Scientist: A phenylalanine stands out at this site, lying on a strand beside a helix near the target's C-terminus. The target is an aminoglycoside 6'-N-acetyltransferase from the Microgenomates group, and the design is a 73-residue minibinder.

Target: MISFKPLEKSDFPLLYKWLNIDFVTKWYAKRKFAYDDVEKKYSKYIEGAVPTESFIIEYQDVPIGYIQTYRLKDYPEYERCVGLVGDSAGLDMFIGDRNYIHKGLGKDIVNQFLKDVVFTKEDIDQCVVGPEPDNRSAIRVYEKAGFFYVKTILCGKDNEAEYIMMKKKKSRNEQVVYDRLKK

Starting binder: EEEVTPEEREEYERLYEEALKKAIEEGDEDAEDRIFQRAYRLVYYRELGDEGGRRFFNREFRDFLAFLRRFLR

Predicted starting complex, target first:
Amino acid sequence: MISFKPLEKSDFPLLYKWLNIDFVTKWYAKRKFAYDDVEKKYSKYIEGAVPTESFIIEYQDVPIGYIQTYRLKDYPEYERCVGLVGDSAGLDMFIGDRNYIHKGLGKDIVNQFLKDVVFTKEDIDQCVVGPEPDNRSAIRVYEKAGFFYVKTILCGKDNEAEYIMMKKKKSRNEQVVYDRLKK
Amino acid sequence: EEEVTPEEREEYERLYEEALKKAIEEGDEDAEDRIFQRAYRLVYYRELGDEGGRRFFNREFRDFLAFLRRFLR
């Protein structure tokens, strides 16, 4: 059973541990965190100072990772650079426990999070993710979850590319998709 | 990536309707979601209107058709 617990300050020691493990920091933050860095950054999410919703991923009541979501409209420069029609949510995650990385859980985590959190929002039409193009493992996870490639963008500094993938919210678009394809 | 033939399109239209009906009747929400997402993907690639979109469409079409054949066996 996969569940998502809203982030709390009592989780900061665990986040600190995870954000100092090489396989996490290779792709997620690309640097190690001091404990004060964790408190400073993630207190903003808990307090609502940043429009991002943050969660601990639990598998059978065991914390195994971190996941967050936000509305692209709350980040207008990024929304413009991504340039998709419709109202998009973003998603970022990592698994912090090596025992759970290669067990095929990634797709189940993503799809459960979409079902429980992201696609419950009435103002959201789709979810987008932007792993780095070289992060083949993450790309494969999102592909297995039903995301598909849209475009590669360069929106940040330092020439970091994002391999933008999207998954559509099902219930709104089923009939429209069928009608268009028949032509 | 070869262009989709009229025969493949006719087969797709028939199998897509059958597969969706089966998934709904069996209450198979995972299959229903997979069928929806793959159909949406085809429409998205076709509507791009460029050569890259056409290649993605042709490859995805054949992969999805193969899935539909297996799902209905």
């Amino acid at each position: 059973m996969i569940s998502f617990k809203p982030l709390e300050k009592s989780d900061f020691p665990l986040l600190y541990k995870w954000l100092n493990i090489d396989f996490v920091t290779k792709w997620y933050a690309k640097r190690k965190f001091a404990y004060d860095d964790v408190e400073k950054k993630y207190s903003k999410y808990i307090e609502g100072a940043v429009p991002t919703e943050s969660f601990i991923i639990e598998y059978q009541d065991v914390p195994i990772g971190y996941i967050q979501t936000y509305r692209l409209k709350d980040y207008p420069e990024y929304e413009r650079c991504v340039g998709l029609v419709g109202d998009s949510a973003g998603l970022d995650m990592f698994i912090g426990d090596r025992n759970y990385i290669h067990k095929g859980l990634g797709k189940d985590i993503v799809n459960q999070f979409l079902k429980d959190v992201v696609f419950t929002k009435e103002d959201i039409d789709q979810c987008v993710v932007g792993p780095e193009p070289d992060n083949r493992s993450a790309i494969r996870v999102y592909e297995k979850a039903g995301f598909f490639y849209v475009k590669t963008i360069l929106c940040g500094k330092d020439n970091e590319a994002e391999y933008i993938m999207m998954k559509k919210k099902k219930s709104r678009n089923e009939q429209v998709v069928y009608d268009r394809l028949k032509k | 990536e070869e262009e989709v033939t009229p025969e493949e399109r006719e087969e797709y239209e028939r199998l897509y309707e059958e597969a969706l009906k089966k998934a709904i009747e069996e209450g198979d929400e995972d299959a229903e979601d997979r069928i929806f997402q793959r159909a949406y993907r085809l429409v998205y690639y076709r509507e791009l209107g460029d050569e890259g979109g056409r290649r993605f469409f042709n490859r995805e079409f054949r992969d999805f058709l193969a899935f539909l054949r297996r799902f209905l066996r």

How do they meet?

Colleague: Every structure and effect on binding here is a computed estimate, not a measurement. That phenylalanine is the target's Phe148, and the binder's second helix surrounds it with Tyr40, Arg41, Tyr44 and Tyr45. The first helix reaches the target's Tyr178 and Leu181, and the third touches its Tyr149. Residues numbered above 100 always belong to the target.

Scientist: The first step is Q37N. What happens?

Colleague: Predicted binding is about the same, so the starting design remains the running best. In the second helix, Gln37 lies against the target's Lys167 and hydrogen bonds to the backbone of Lys168. Asparagine offers the same amide with less reach, but its placement is too uncertain to say whether it keeps that bond.

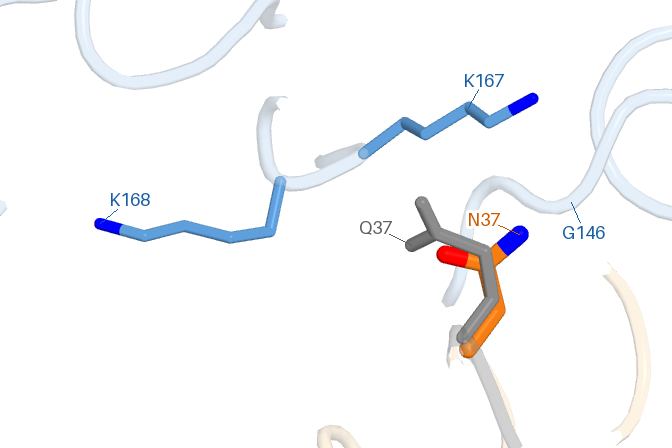
Q37N near the target's Gly146, Lys167 and Lys168, with the old side chain gray, the new one orange and target residues blue. Here and below, any dashes link polar atoms that lie close in one sampled model; some don't hold up in repeat predictions, and the text doesn't count them.

Scientist: What about R41A, a turn farther along?

Colleague: It is predicted to boost binding greatly, and it joins the running best. Alanine still touches the target's Phe148, as arginine does. Elsewhere, the binder's Asp30 gains a salt bridge with Lys107, and Gln37 settles against Gly146. My inference is that a long, charged side chain crowds this spot, while a methyl group lets the helix seat more snugly.

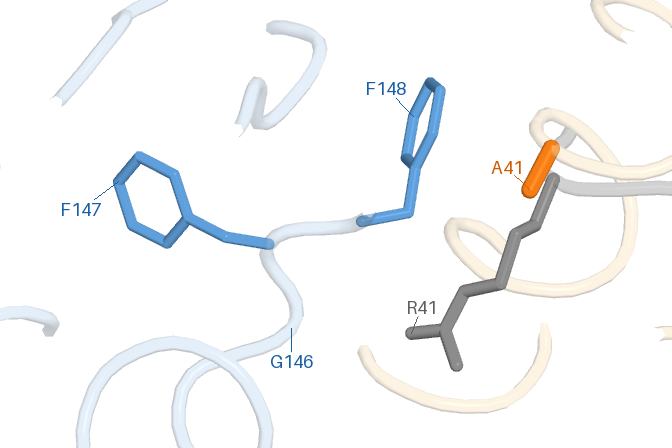
R41A beside the target's Gly146, Phe147 and Phe148.

Scientist: And D63R, in the third helix?

Colleague: Predicted affinity is essentially unchanged, so Asp63 stays. Neither side chain makes a lasting contact with the target, which probably explains why reversing the charge matters so little. The binder's Arg46 loses its hydrogen bond to the Lys183 backbone, at no evident cost.

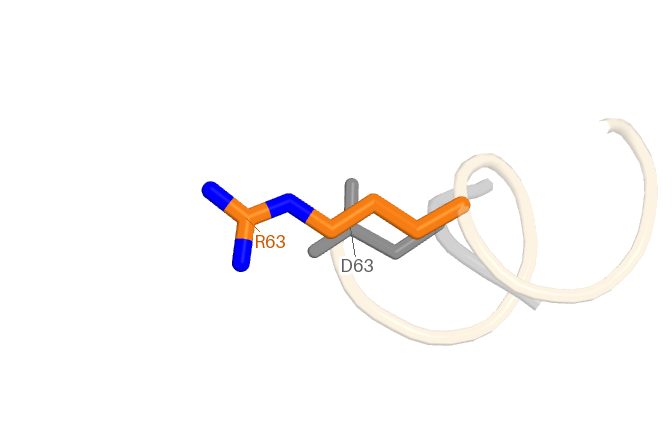
D63R, with no target residue close enough to be drawn.

Scientist: How does E13W fare in the first helix?

Colleague: It is predicted to bind about equally well and is not kept. Glu13 only grazes the target's Tyr178 and Lys182, whereas tryptophan lies against both and against Leu181. Covering more surface evidently need not help, perhaps because this edge is too exposed to bury the ring.

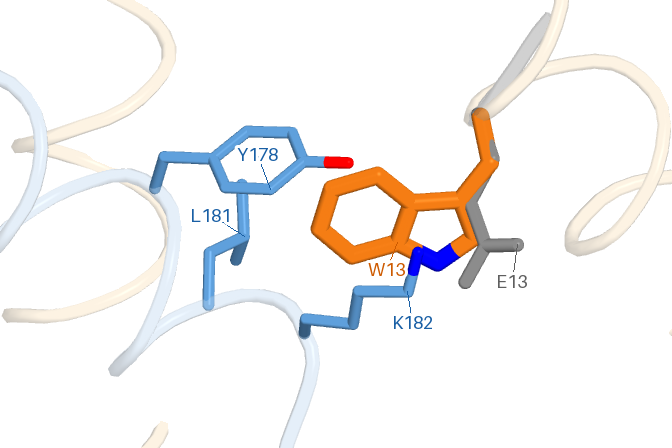
E13W with the target's Tyr178, Leu181 and Lys182.

Scientist: What does A41I do?

Colleague: Predicted binding is far weaker, and Ala41 stays. Alanine rests on the target's Phe148, while isoleucine has no reliable placement, so any explanation is tentative. With both arginine and isoleucine well behind alanine, though, I infer that space is the constraint and that being hydrophobic is not enough.

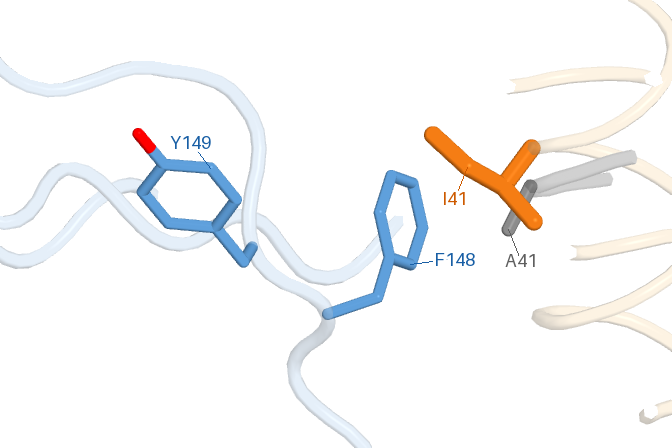
A41I near the target's Phe148 and Tyr149.

Scientist: What comes of A39Q, in the second helix?

Colleague: The change is computed to be neutral, and the running best stands. Ala39 just brushes the target's Val177. The longer glutamine reaches Tyr178, but the binder's Glu17 stops resting on that same ring, so one contact may simply replace another.

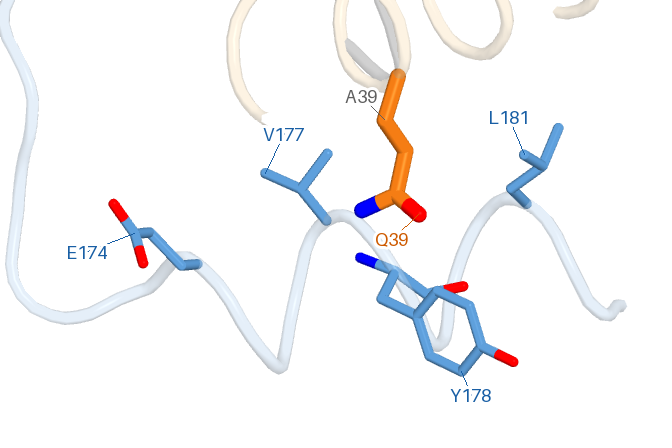
A39Q among the target's Glu174, Val177, Tyr178 and Leu181.

Scientist: And R46K?

Colleague: Predicted affinity holds level, so arginine stays. Late in the second helix, Arg46 leans on the target's Leu181 and hydrogen bonds to the backbones of Arg180, Leu181 and Lys183. Positive groups suit the free carbonyls at a helix end like this one. Lysine keeps the bonds to Leu181 and Lys183, and the lost bond and packing seem dispensable.

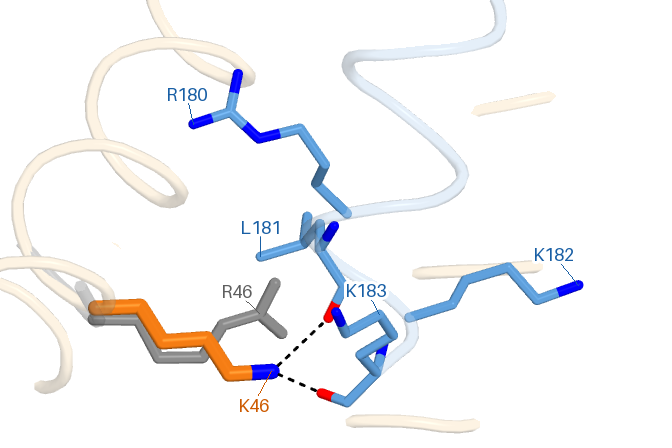
R46K beside the target's Arg180, Leu181, Lys182 and Lys183.

Scientist: How about L42F?

Colleague: That is predicted to diminish binding, and it is dropped. Leu42, in the second helix, nestles against the target's Leu181, but phenylalanine finds no stable contact. The binder's Leu20 now touches Tyr178, while Glu17 loses its hydrogen bond and packing there. Gln37 also leaves Gly146, and the binder's Glu60 comes near the like-charged Glu143. The rigid ring may fit poorly and shift the binder.

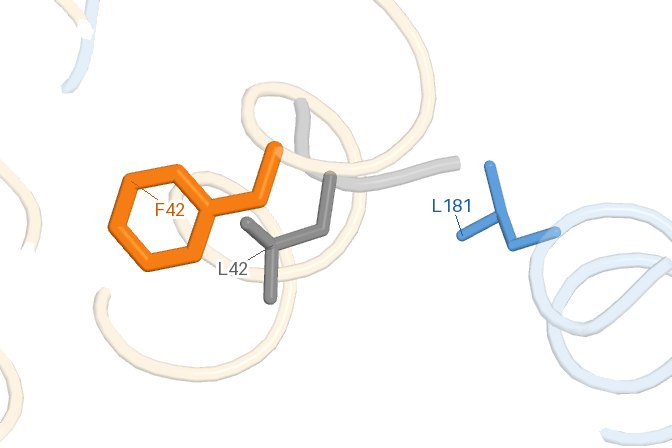
L42F next to the target's Leu181.

Scientist: What is the result of R46Y?

Colleague: It is predicted to bind much as before, so Arg46 remains. Tyrosine keeps the packing on the target's Leu181 but none of the backbone hydrogen bonds. In the first helix, Arg9 gains contact with Lys182, while Tyr16 and Glu17 let go of Tyr178. Together with the lysine result, this suggests that position 46 needs neither a charge nor those particular bonds.

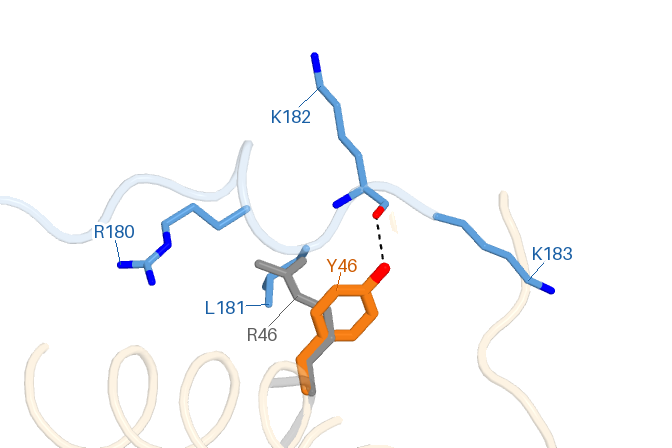
R46Y with the target's Arg180, Leu181, Lys182 and Lys183.

Scientist: And Y40W?

Colleague: There is no real difference in predicted binding, and Tyr40 stays. Either ring projects from the second helix onto the target's Phe148, Lys168 and Val177. An aromatic face suits those nonpolar surfaces, including the lysine's carbon chain, and the larger ring finds no new partner.

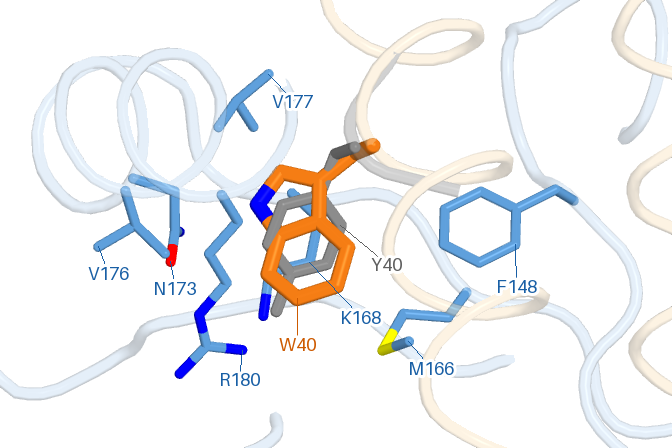
Y40W amid the target's Phe148, Met166, Lys168, Asn173, Val176, Val177 and Arg180.

Scientist: What does F57W do in the third helix?

Colleague: Predicted affinity is lower, so it is set aside. In the running best, Phe57 touches the target's Leu181, and tryptophan loses that contact without forming another. As at position 42, I suspect the bulkier side chain cannot fit in an orientation that meets the leucine.

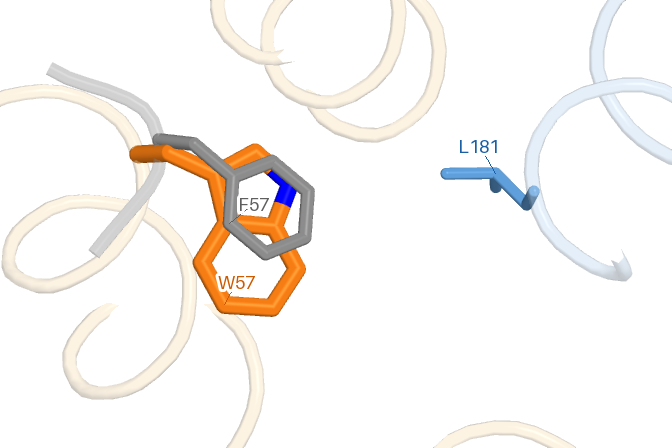
F57W near the target's Leu181.

Scientist: How does R34L turn out?

Colleague: It is computed to be favorable and is carried forward alongside R41A. Arginine and leucine alike only skim the target's Glu143, Lys144 and Gly146 from the second helix. The binder's Arg9 takes over from Arg46 in hydrogen bonding to the Leu181 backbone, and Asp30 loses its salt bridge with Lys107. These contacts do not explain the gain, though removing a positive charge near Lys144 might contribute.

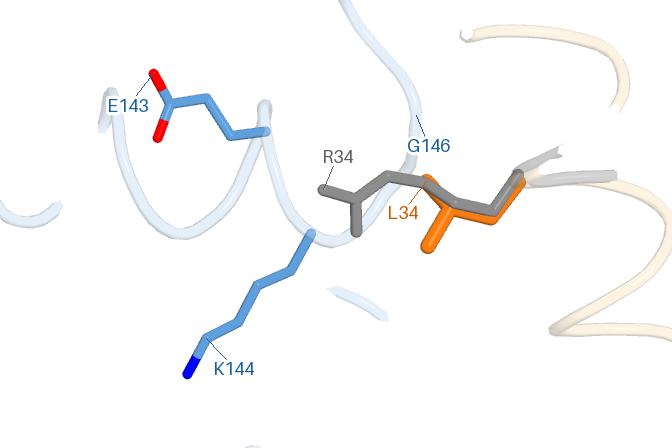
R34L by the target's Glu143, Lys144 and Gly146.

Scientist: And F56L?

Colleague: The design is predicted to bind better, so Leu56 enters the running best. From the third helix, it rests on the target's Tyr149 just as phenylalanine does, and its smaller size may make for an easier fit. The binder's Glu32 also escapes the like-charged Glu174, while Glu47 loses its salt bridge with Arg180. Which effect matters most is unclear.

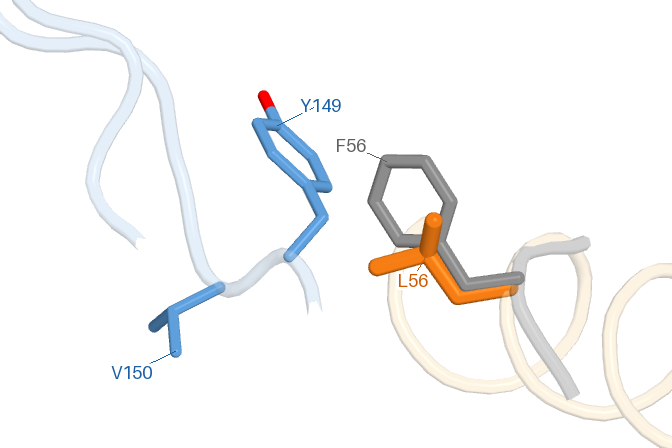
F56L against the target's Tyr149 and Val150.

Scientist: What follows from Y45Q?

Colleague: It is predicted to diminish binding sharply, and Tyr45 stays. This second-helix tyrosine lays its ring on the target's Phe148 and hydrogen bonds to the backbone of Tyr149. Glutamine hardly reaches either. It can form hydrogen bonds too, but presumably lacks the length and broad, flat face to do both jobs.

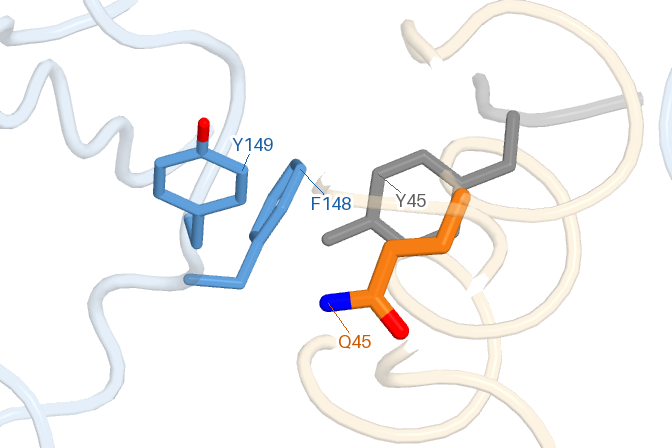
Y45Q beside the target's Phe148 and Tyr149.

Scientist: What about Q37G?

Colleague: Predicted affinity is much lower, so Gln37 is retained. Glutamine fits against the target's Gly146, Lys167 and Lys168 and bonds to the Lys168 backbone. Glycine gives all that up and merely grazes Phe148, and a new salt bridge from the binder's Glu29 to Lys115 does not compensate. Since asparagine is tolerated in the starting design, I infer that the harm comes from having no side chain, which leaves a gap and may loosen the helix.

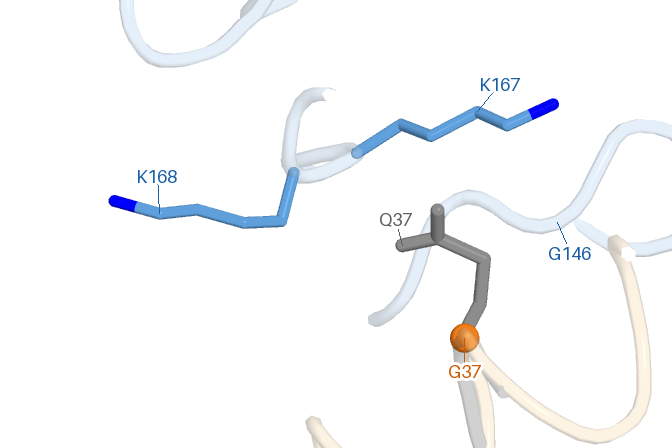
Q37G near the target's Gly146, Lys167 and Lys168.

Scientist: And E47D?

Colleague: Predicted binding is neither stronger nor weaker, and the running best keeps Glu47. At the end of the second helix, that glutamate now makes only glancing contact with the target's Arg180, whereas aspartate forms a salt bridge with it. Such a pair may gain little because water competes for both charges.

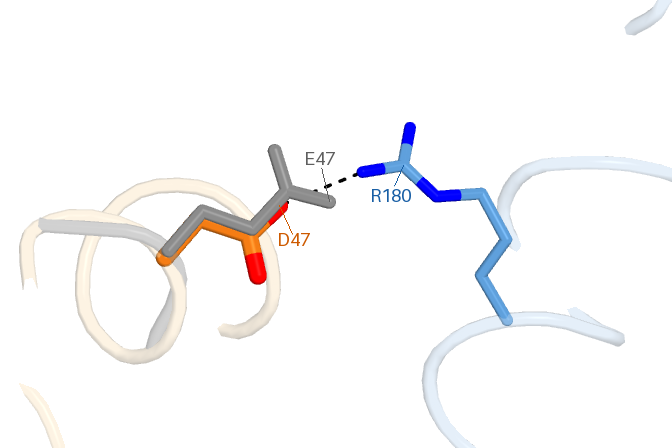
E47D next to the target's Arg180.

Scientist: Which design comes out best overall?

Colleague: R41A+R34L+F56L is predicted to bind far better than the start, with a confidently modelled interface.

Final binder: EEEVTPEEREEYERLYEEALKKAIEEGDEDAEDLIFQRAYALVYYRELGDEGGRRLFNREFRDFLAFLRRFLR

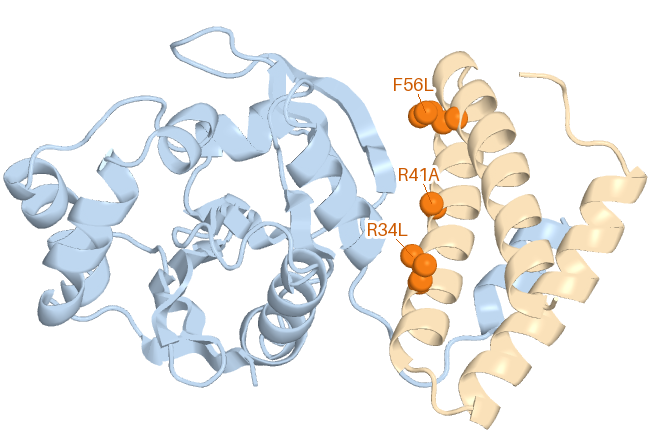
The whole final complex, with the target pale blue, the binder pale orange and side chains that differ from the start as orange spheres.

Scientist: So what does this target want from a binder?

Colleague: The predictions favor a helix seated closely over the target's Phe148, with a tiny side chain at binder position 41 and a tyrosine at 45 that also bonds to the Tyr149 backbone. Position 40 takes tyrosine or tryptophan. Position 37 appears to want an amide side chain, with glutamine reaching the Lys168 backbone. The binder's Tyr44 covers Phe148, Val150 and Met166, and its Asp33 pairs with Lys167, though no step tests either.

Around that core, the predictions favor moderately sized hydrophobic residues: leucine at 42 by the target's Leu181, leucine at 56 on its Tyr149, and phenylalanine over tryptophan at 57. Leucine also does better than arginine at 34. They argue against bulk at 41, larger side chains at 42 and 57, glycine at 37 and losing the ring at 45. Extra packing or salt bridges along the rim, as at 13, 39 and 47, bring no predicted gain.